Biochemist: The target is an ArsR/SmtB family metalloregulator, a transcription factor from Pseudomonadota: MATRAQQREQSAADALAALGNRTRLRVFKLLVRAGPQGTNIGTIQRLLGVPATTLGHHLGTLAAAGLVSQDRRGREVICTANFKAIGEVLAYVKEECCAGVTFDEGSRAA

The starting binder is an antibody Fv, its heavy (HC) and light (LC) chains each numbered sequentially: VH: QVQLVQSGAEVKKPGASVKVSCKAFGYTFTSHAMHWVRQAPGQGLEWVGWIFIDYGFINYAQKFQGRVTMTRDTSISTAYMELSRLRSDDTAVYYCARDYYSGSGLDIWGQGTMVTVSS VL: DIQMTQSPSSVSASVGDRVTIACRASESIRNALNWYQQRPGKAPQLLIYAASNLESGVPSRFSGSGSGTDFTLTINSLQPEDFATYYCQQIYGKTATFGGGTKLEIK

Predicted complex (target, then binder):
């Protein structure tokens, strides 16, 4: 029964919660740097030094929030960041930033 | 009020390019993706691609890779679609449509721009 | 790209009838399925998003159901303004794909 605006807000909240962990943030940032091609799970493990079981849990949390996808390509699983999803979250947070706020020398004489 | 207003009809020869504009009103332009969808006369809807306005992330339908370019100018709240090396089967009405967010559909559509490609 | 198969391609019906239109995805798209109505000479209009949510201002005689690969649009008690073409659309992956459309004609 949630409105479209409420659903958008919930989606943003879920994504931010998923990123609210240092390891998940590092994983996500690595995938952002990897770009649209992504990278395999083994490379993530090697570069970040995260145990396999821990990484699997973190990737699952990120995927459940819509921030990461995993795709099997032959012998590998390729992880990619969802750039549209993160763009939408960031836009939601900063929407109307600084709207109607104006500072100039005459106005600041409070 | 929320609306999308597109540029006027175009007539082009095969081999030329066309650039269609879509100006947004009444919402935060940078917060959303914009899709482009076309419809040949008497045919169904065909998705061309989307651009996420703020960061310029783009996905095109495979069929249009290499011929389509989507851009935007955030200072005038306008999205653009350019299609090059036109051929007669590119004759269609081209629509822009707002993607409210990934969990919803295309909720606001432009009026459409007829592009006719004929020799 | 995910392929969307829509059936039937056309249907004839009378005012007051109940009509069902089907849409099938080539792979699971969970609930990322939208329905649009297009009247002749007009841009499409969003009817239903996320498989079953009615867009604001859409009459309650419209309903959507399904998940995964099989989806249905139902129109109860057809009205004269409902004679149009209907499209499904997946928006699950990095791309979007429309079904082929269903033209609803007056009998």
């Amino acid at each position: 029964m949630a409105t479209r605006a409420q659903q958008r807000e919930q989606s943003a909240a879920d994504a931010l919660a998923a990123l609210g962990n240092r390891t998940r943030l590092r994983v996500f940032k690595l995938l952002v740097r990897a770009g649209p091609q992504g990278t395999n799970i083994g490379t993530i493990q090697r570069l970040l030094g995260v145990p396999a079981t821990t990484l699997g849990h973190h990737l699952g949390t990120l995927a459940a929030a819509g921030l990461v996808s995993q795709d099997r390509r032959g012998r590998e699983v390729i992880c990619t960041a969802n750039f549209k999803a993160i763009g939408e979250v960031l836009a939601y947070v900063k929407e109307e930033c600084c709207a109607g706020v104006t500072f100039d020398e005459g106005s600041r004489a409070a | 009020q929320v609306q999308l207003v597109q540029s006027g009809a175009e007539v082009k020869k095969p081999g030329a390019s066309v650039k269609v504009s879509c100006k947004a009103f009444g919402y935060t332009f940078t917060s959303h993706a914009m899709h482009w969808v076309r419809q040949a006369p008497g045919q169904g809807l065909e998705w061309v691609g989307w651009i996420f306005i703020d960061y310029g992330f783009i996905n095109y339908a495979q069929k249009f890779q290499g011929r389509v370019t989507m851009t935007r100018d955030t200072s005038i709240s306008t999205a653009y679609m350019e299609l090059s090396r036109l051929r007669s089967d590119d004759t269609a009405v081209y629509y822009c449509a707002r993607d409210y967010y990934s969990g919803s559909g295309l909720d606001i559509w432009g009026q459409g721009t007829m592009v006719t490609v004929s020799s | 790209d995910i392929q969307m198969t829509q059936s039937p391609s056309s249907v004839s019906a009378s005012v007051g009838d109940r009509v069902t239109i089907a849409c099938r995805a080539s792979e699971s798209i969970r609930n990322a399925l939208n329905w649009y109505q297009q009247r002749p000479g007009k841009a499409p209009q969003l009817l239903i998003y996320a498989a079953s949510n009615l867009e604001s201002g859409v009459p309650s005689r419209f309903s959507g159901s399904g998940s995964g690969t099989d989806f249905t649009l139902t129109i109860n008690s057809l009205q004269p303004e409902d004679f149009a073409t209907y499209y499904c659309q997946q928006i699950y992956g990095k791309t979007a794909t429309f079904g082929g459309g269903t033209k609803l004609e007056i009998k």

How does it sit?

Structural biologist: Every structure and binding outcome here is computed, not measured. HC Tyr100, Ser104 and Asp107, with LC Tyr49 and Glu55, surround target Arg4. HC Trp50, Asp99 and Ser102 meet target Lys84, while other HC CDR2 aromatics cover the helix around it.

Biochemist: Evaluate asparagine in place of HC Ser31 with arginine in place of HC Tyr100: better binder, worse, or equivalent?

Structural biologist: Far worse, by prediction. Ser31 hydrogen-bonds to target Glu95 and Tyr100 rests against target Arg4 and Arg8, whereas the variant has no reliable placement. Repulsion between arginines is plausible, but either mutation could be responsible.

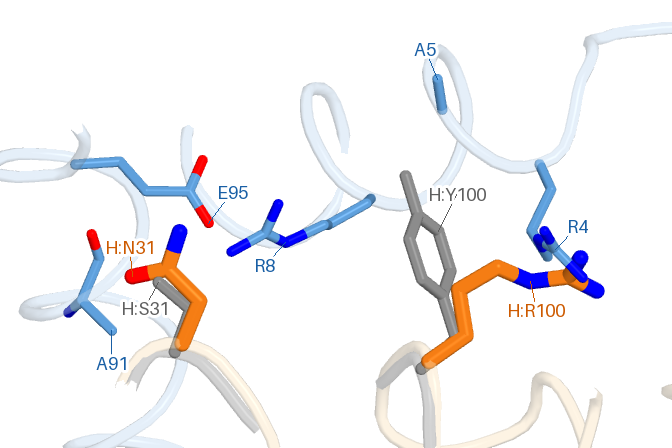
Arginine in place of HC Tyr100 and asparagine in place of HC Ser31, overlaid on the earlier pose, with old side chains gray, new ones orange, and target Arg4, Ala5, Arg8, Ala91 and Glu95 blue. Each close-up shows one of several predicted models, with close polar atoms joined by dashes; the text follows the consensus of the predictions, so the two can differ.

Biochemist: Is the variant with just leucine in place of HC Tyr100 stronger or weaker than the incumbent, our best design so far?

Structural biologist: Predicted to be far weaker, so the start stays. No convincing pose emerges. Leucine probably misses the broad face that an aromatic ring offers target Arg4 and Arg8.

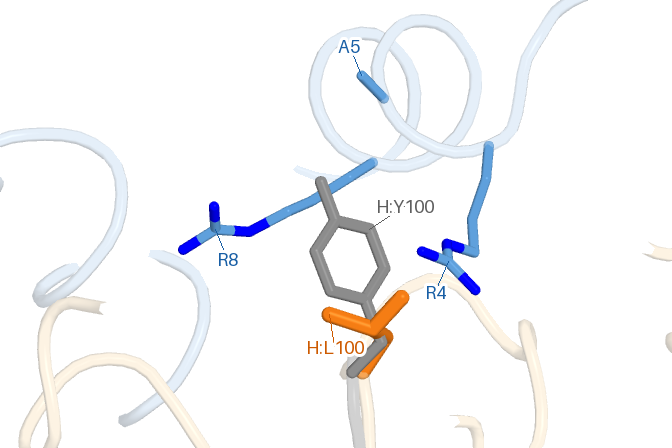
Leucine in place of HC Tyr100, overlaid on the earlier pose beside target Arg4, Ala5 and Arg8.

Biochemist: Will leucine in place of HC Ser104, plus methionine in place of LC Gly93, let the binder engage more strongly?

Structural biologist: Yes, as modelled, and this becomes the incumbent. Ser104 touches only target Arg4; leucine spans Arg4, Gln7 and Arg8, adding a backbone hydrogen bond to Arg4. Met93 reaches target Ser69 and Asn82, where glycine has no lasting contact. Elsewhere, HC Tyr101 trades packing against target Gln7 for Glu88, and LC Arg30 hydrogen-bonds to target Ala63's backbone. Both larger side chains may fill spare room, but their contributions can't be separated.

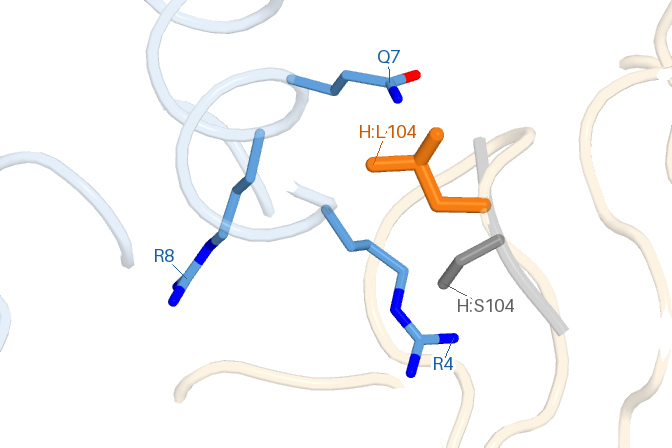
Leucine in place of HC Ser104, with target Arg4, Gln7 and Arg8.

Biochemist: How does phenylalanine in place of HC Ser102 rate: better, worse, or equivalent?

Structural biologist: Far worse in the prediction. This CDR3 serine hydrogen-bonds to target Lys84 and Glu88. Phenylalanine lacks the hydroxyl and may not fit the loop as it sits here, though the variant's pose is too uncertain to tell.

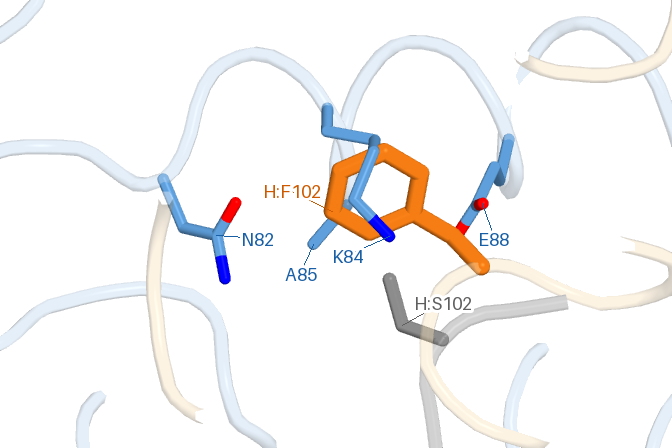
Phenylalanine in place of HC Ser102, overlaid on the earlier pose near target Asn82, Lys84, Ala85 and Glu88.

Biochemist: Is binding stronger or weaker with glutamate in place of HC Thr28?

Structural biologist: Neither; it is computed to be about level, and threonine stays. In CDR1, threonine leans on target Glu95, while glutamate only grazes it, suggesting that this contact matters little.

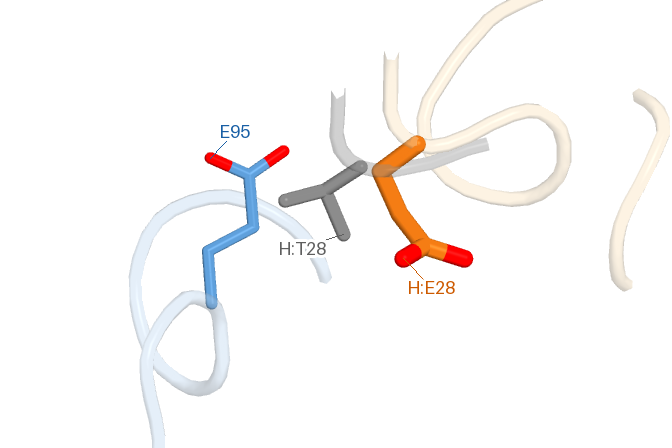
Glutamate in place of HC Thr28, with target Glu95.

Biochemist: On this incumbent, will leucine in place of HC Tyr100 strengthen engagement?

Structural biologist: No, weaker binding is expected. Leucine keeps tyrosine's contact with target Arg4 but loses Arg8, and HC Leu104 stops packing against Arg4. The ring seems better at spanning both arginines.

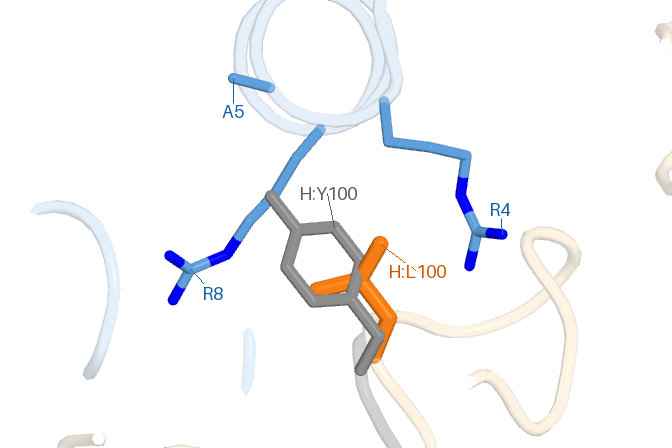
Leucine in place of HC Tyr100, with target Arg4, Ala5 and Arg8.

Biochemist: Evaluate tyrosine in place of HC Leu104: better, worse, or equivalent?

Structural biologist: Equivalent, as modelled, so leucine remains. Tyrosine still lies against target Arg4 and Gln7 but gives up Arg8 and the backbone hydrogen bond. Its larger surface may compensate.

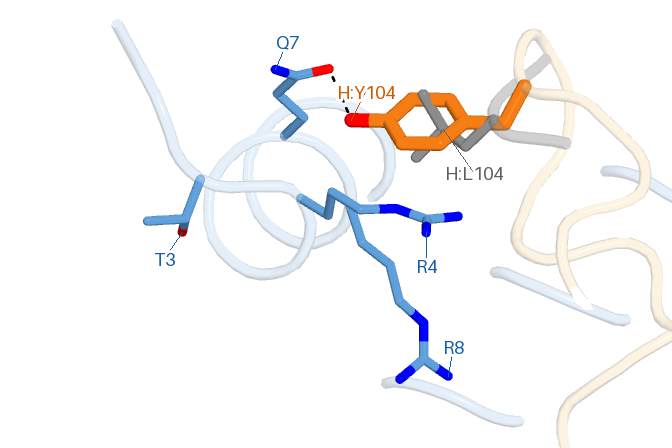
Tyrosine in place of HC Leu104, with target Thr3, Arg4, Gln7 and Arg8.

Biochemist: Is the variant with serine in place of HC Asp107 stronger or weaker than the incumbent?

Structural biologist: Weaker, by prediction. Aspartate nestles against target Arg4 in a salt bridge. Short, neutral serine hardly reaches that arginine, and HC Leu104 loses its packing there too. The carboxylate may hold Arg4 in position for its neighbours.

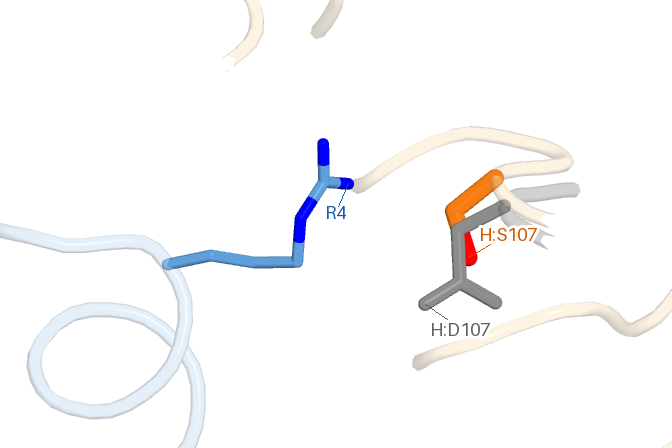
Serine in place of HC Asp107, with target Arg4.

Biochemist: Will glycine in place of HC Tyr101 let the binder engage more strongly?

Structural biologist: Yes, predicted binding improves, making this the incumbent. Tyrosine touches target Arg8, Ser11 and Glu88; glycine merely brushes Glu88. HC Ser102 loses its side-chain hydrogen bonds to target Lys84 and Glu88, and HC Asp107 its packing against target Arg4, while LC Arg30 gains a hydrogen bond to target Ala64's backbone. These changes, mostly losses, don't explain the result. Perhaps glycine lets the loop relax.

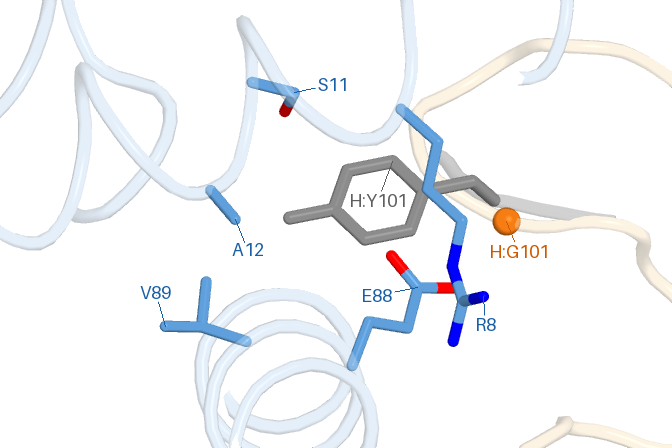
Glycine in place of HC Tyr101, with target Arg8, Ser11, Ala12, Glu88 and Val89.

Biochemist: With that glycine present, is phenylalanine in place of HC Ser102 better, worse, or equivalent?

Structural biologist: Better, as computed, and it is carried forward. Serine by now hydrogen-bonds to target Ser11. Phenylalanine keeps the backbone hydrogen bond to target Glu88 and settles among Arg8, Ser11, Ala12, Glu88 and Val89, bridging two target helices. The same mutation fares far worse beside HC Tyr101, so removing that ring probably frees the space for this one.

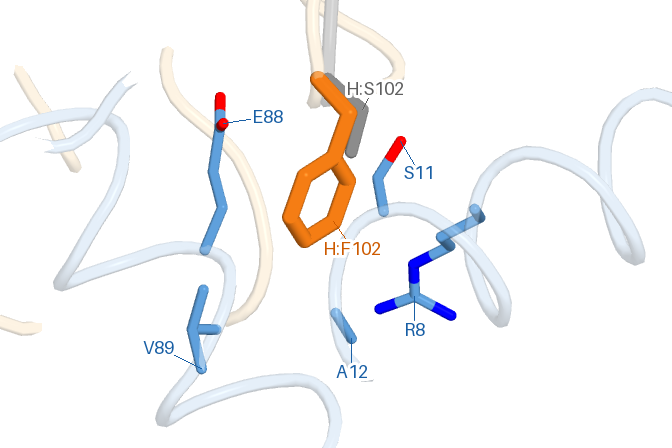
Phenylalanine in place of HC Ser102, with target Arg8, Ser11, Ala12, Glu88 and Val89.

Biochemist: Take asparagine in place of HC Phe52 and tryptophan in place of HC Asp99. Stronger or weaker?

Structural biologist: Far weaker in the prediction, with no dependable pose. Phe52 covers target Gly87 and Glu88. Asp99 forms a salt bridge with target Lys84, though it sits near the like-charged Glu88. Lost packing, lost charge pairing or tryptophan's bulk could each contribute.

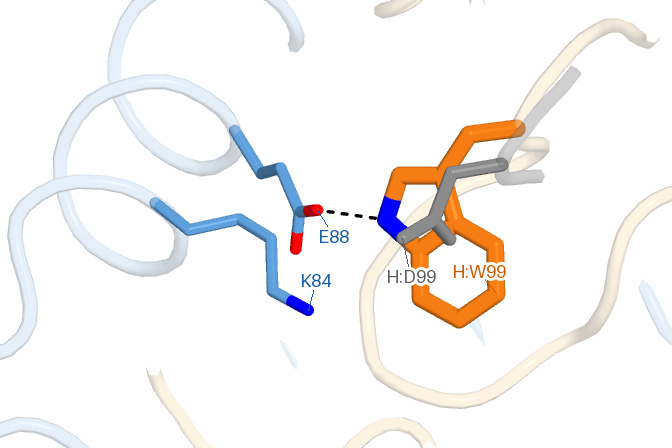
Tryptophan in place of HC Asp99, with target Lys84 and Glu88.

Biochemist: Will leucine in place of HC Gly101 tighten binding?

Structural biologist: No, modelled binding is far weaker. Leucine presses against target Glu88, which glycine scarcely meets, but HC Ser31 loses its hydrogen bond to target Glu95 and HC Ala33 its contact with target Lys84. Bulk here may push HC CDR1 out of position.

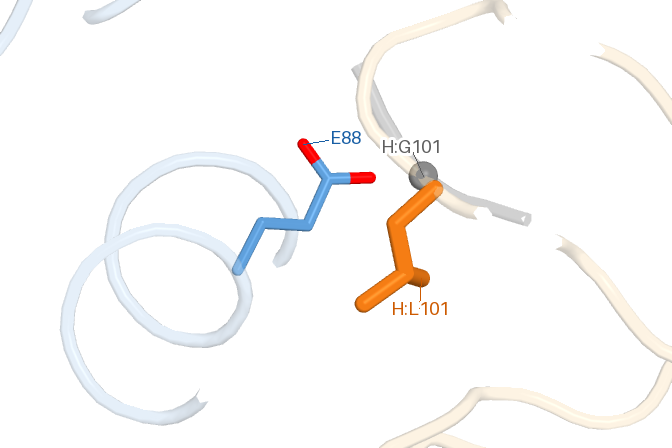
Leucine in place of HC Gly101, with target Glu88.

Biochemist: Evaluate tyrosine in place of LC Ile91: better, worse, or equivalent?

Structural biologist: Predicted to be worse. This CDR3 isoleucine skims target Lys84, and tyrosine finds no stable target partner. A hydrogen bond to target Gln7 passes from LC Asn53 to LC Tyr49, hinting at a shift, but the contacts give no clear cause.

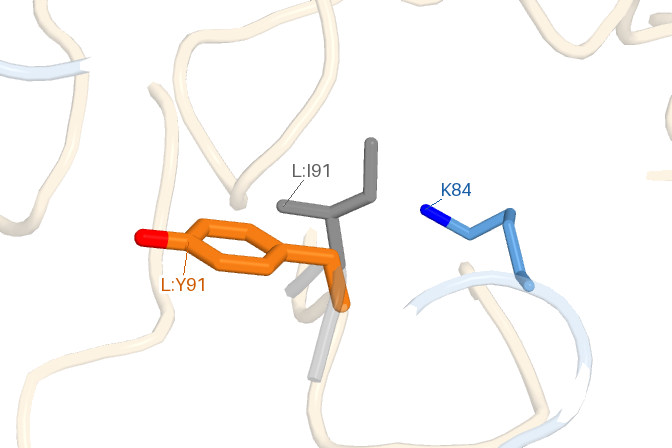
Tyrosine in place of LC Ile91, with target Lys84.

Biochemist: Is the variant with glutamate in place of HC Tyr100 and histidine in place of HC Gly101 stronger or weaker?

Structural biologist: Far weaker, as computed. Glu100 gains a salt bridge to target Arg4 but drops tyrosine's contact with Arg8. Unlike glycine, His101 hydrogen-bonds to target Arg8 and packs against it and Glu88. HC Tyr55 gains contact with target Leu90, and HC Leu104 a backbone hydrogen bond to target Arg4. However, HC Asp107 loses its salt bridge, and HC Ser31 its bond to target Glu95. Glutamate may compete with Asp107, or histidine may crowd the loop; this variant can't distinguish them.

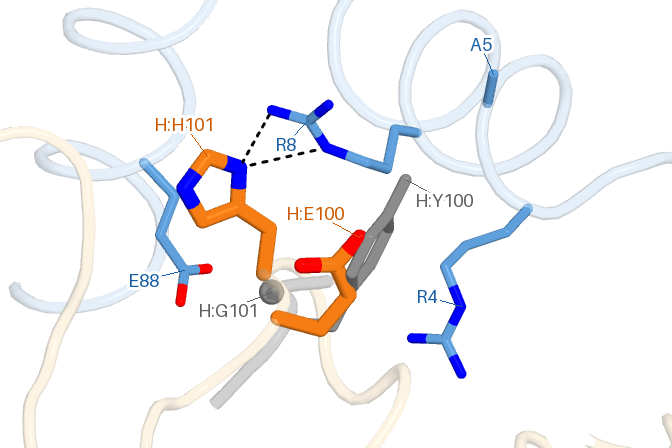
Glutamate in place of HC Tyr100 and histidine in place of HC Gly101, with target Arg4, Ala5, Arg8 and Glu88.

Biochemist: Will tyrosine in place of HC Thr28 let the binder engage more strongly?

Structural biologist: No, about as strongly by prediction, so the incumbent stands. Threonine now barely reaches target Glu95, while tyrosine lies across Glu95 and Glu96. Extra contact here apparently buys little.

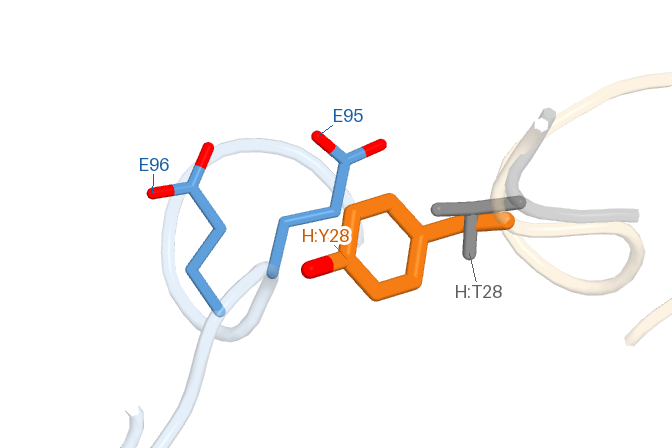
Tyrosine in place of HC Thr28, with target Glu95 and Glu96.

Biochemist: Which design is best overall?

Structural biologist: The one carrying HC Gly101, Phe102 and Leu104 with LC Met93: VH: QVQLVQSGAEVKKPGASVKVSCKAFGYTFTSHAMHWVRQAPGQGLEWVGWIFIDYGFINYAQKFQGRVTMTRDTSISTAYMELSRLRSDDTAVYYCARDYGFGLGLDIWGQGTMVTVSS VL: DIQMTQSPSSVSASVGDRVTIACRASESIRNALNWYQQRPGKAPQLLIYAASNLESGVPSRFSGSGSGTDFTLTINSLQPEDFATYYCQQIYMKTATFGGGTKLEIK

It is predicted to bind far better than the start, with moderate confidence in the modelled interface.

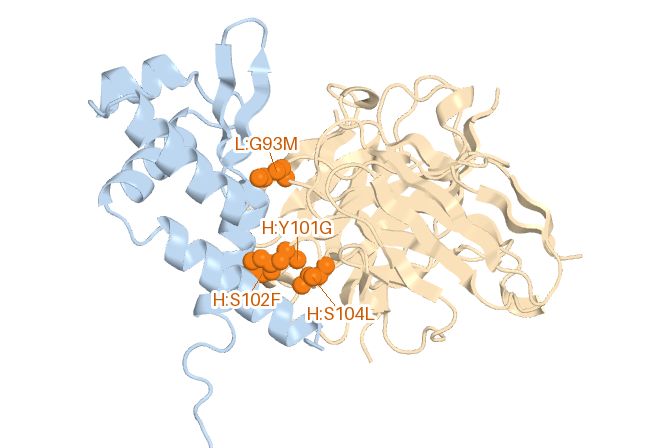
The final complex, target pale blue and binder pale orange, with side chains that differ from the start as orange spheres.

Biochemist: What does this target want from a binder?

Structural biologist: Around target Arg4 and Arg8, the predictions favor an aromatic at HC 100 and a carboxylate at HC 107, with leucine or tyrosine serving about equally at HC 104. Between the target helices they favor phenylalanine at HC 102, provided glycine sits at HC 101.

The favored design also keeps HC Phe52 over target Gly87, HC Asp99 paired with target Lys84, HC Ser31 bonded to target Glu95, and LC Met93 against target Ser69 and Asn82, though no variant changes any of these alone. HC 28 seems tolerant. The predictions argue against bulk at HC 101, tyrosine at LC 91, and giving up either the ring at HC 100 or the charge at HC 107.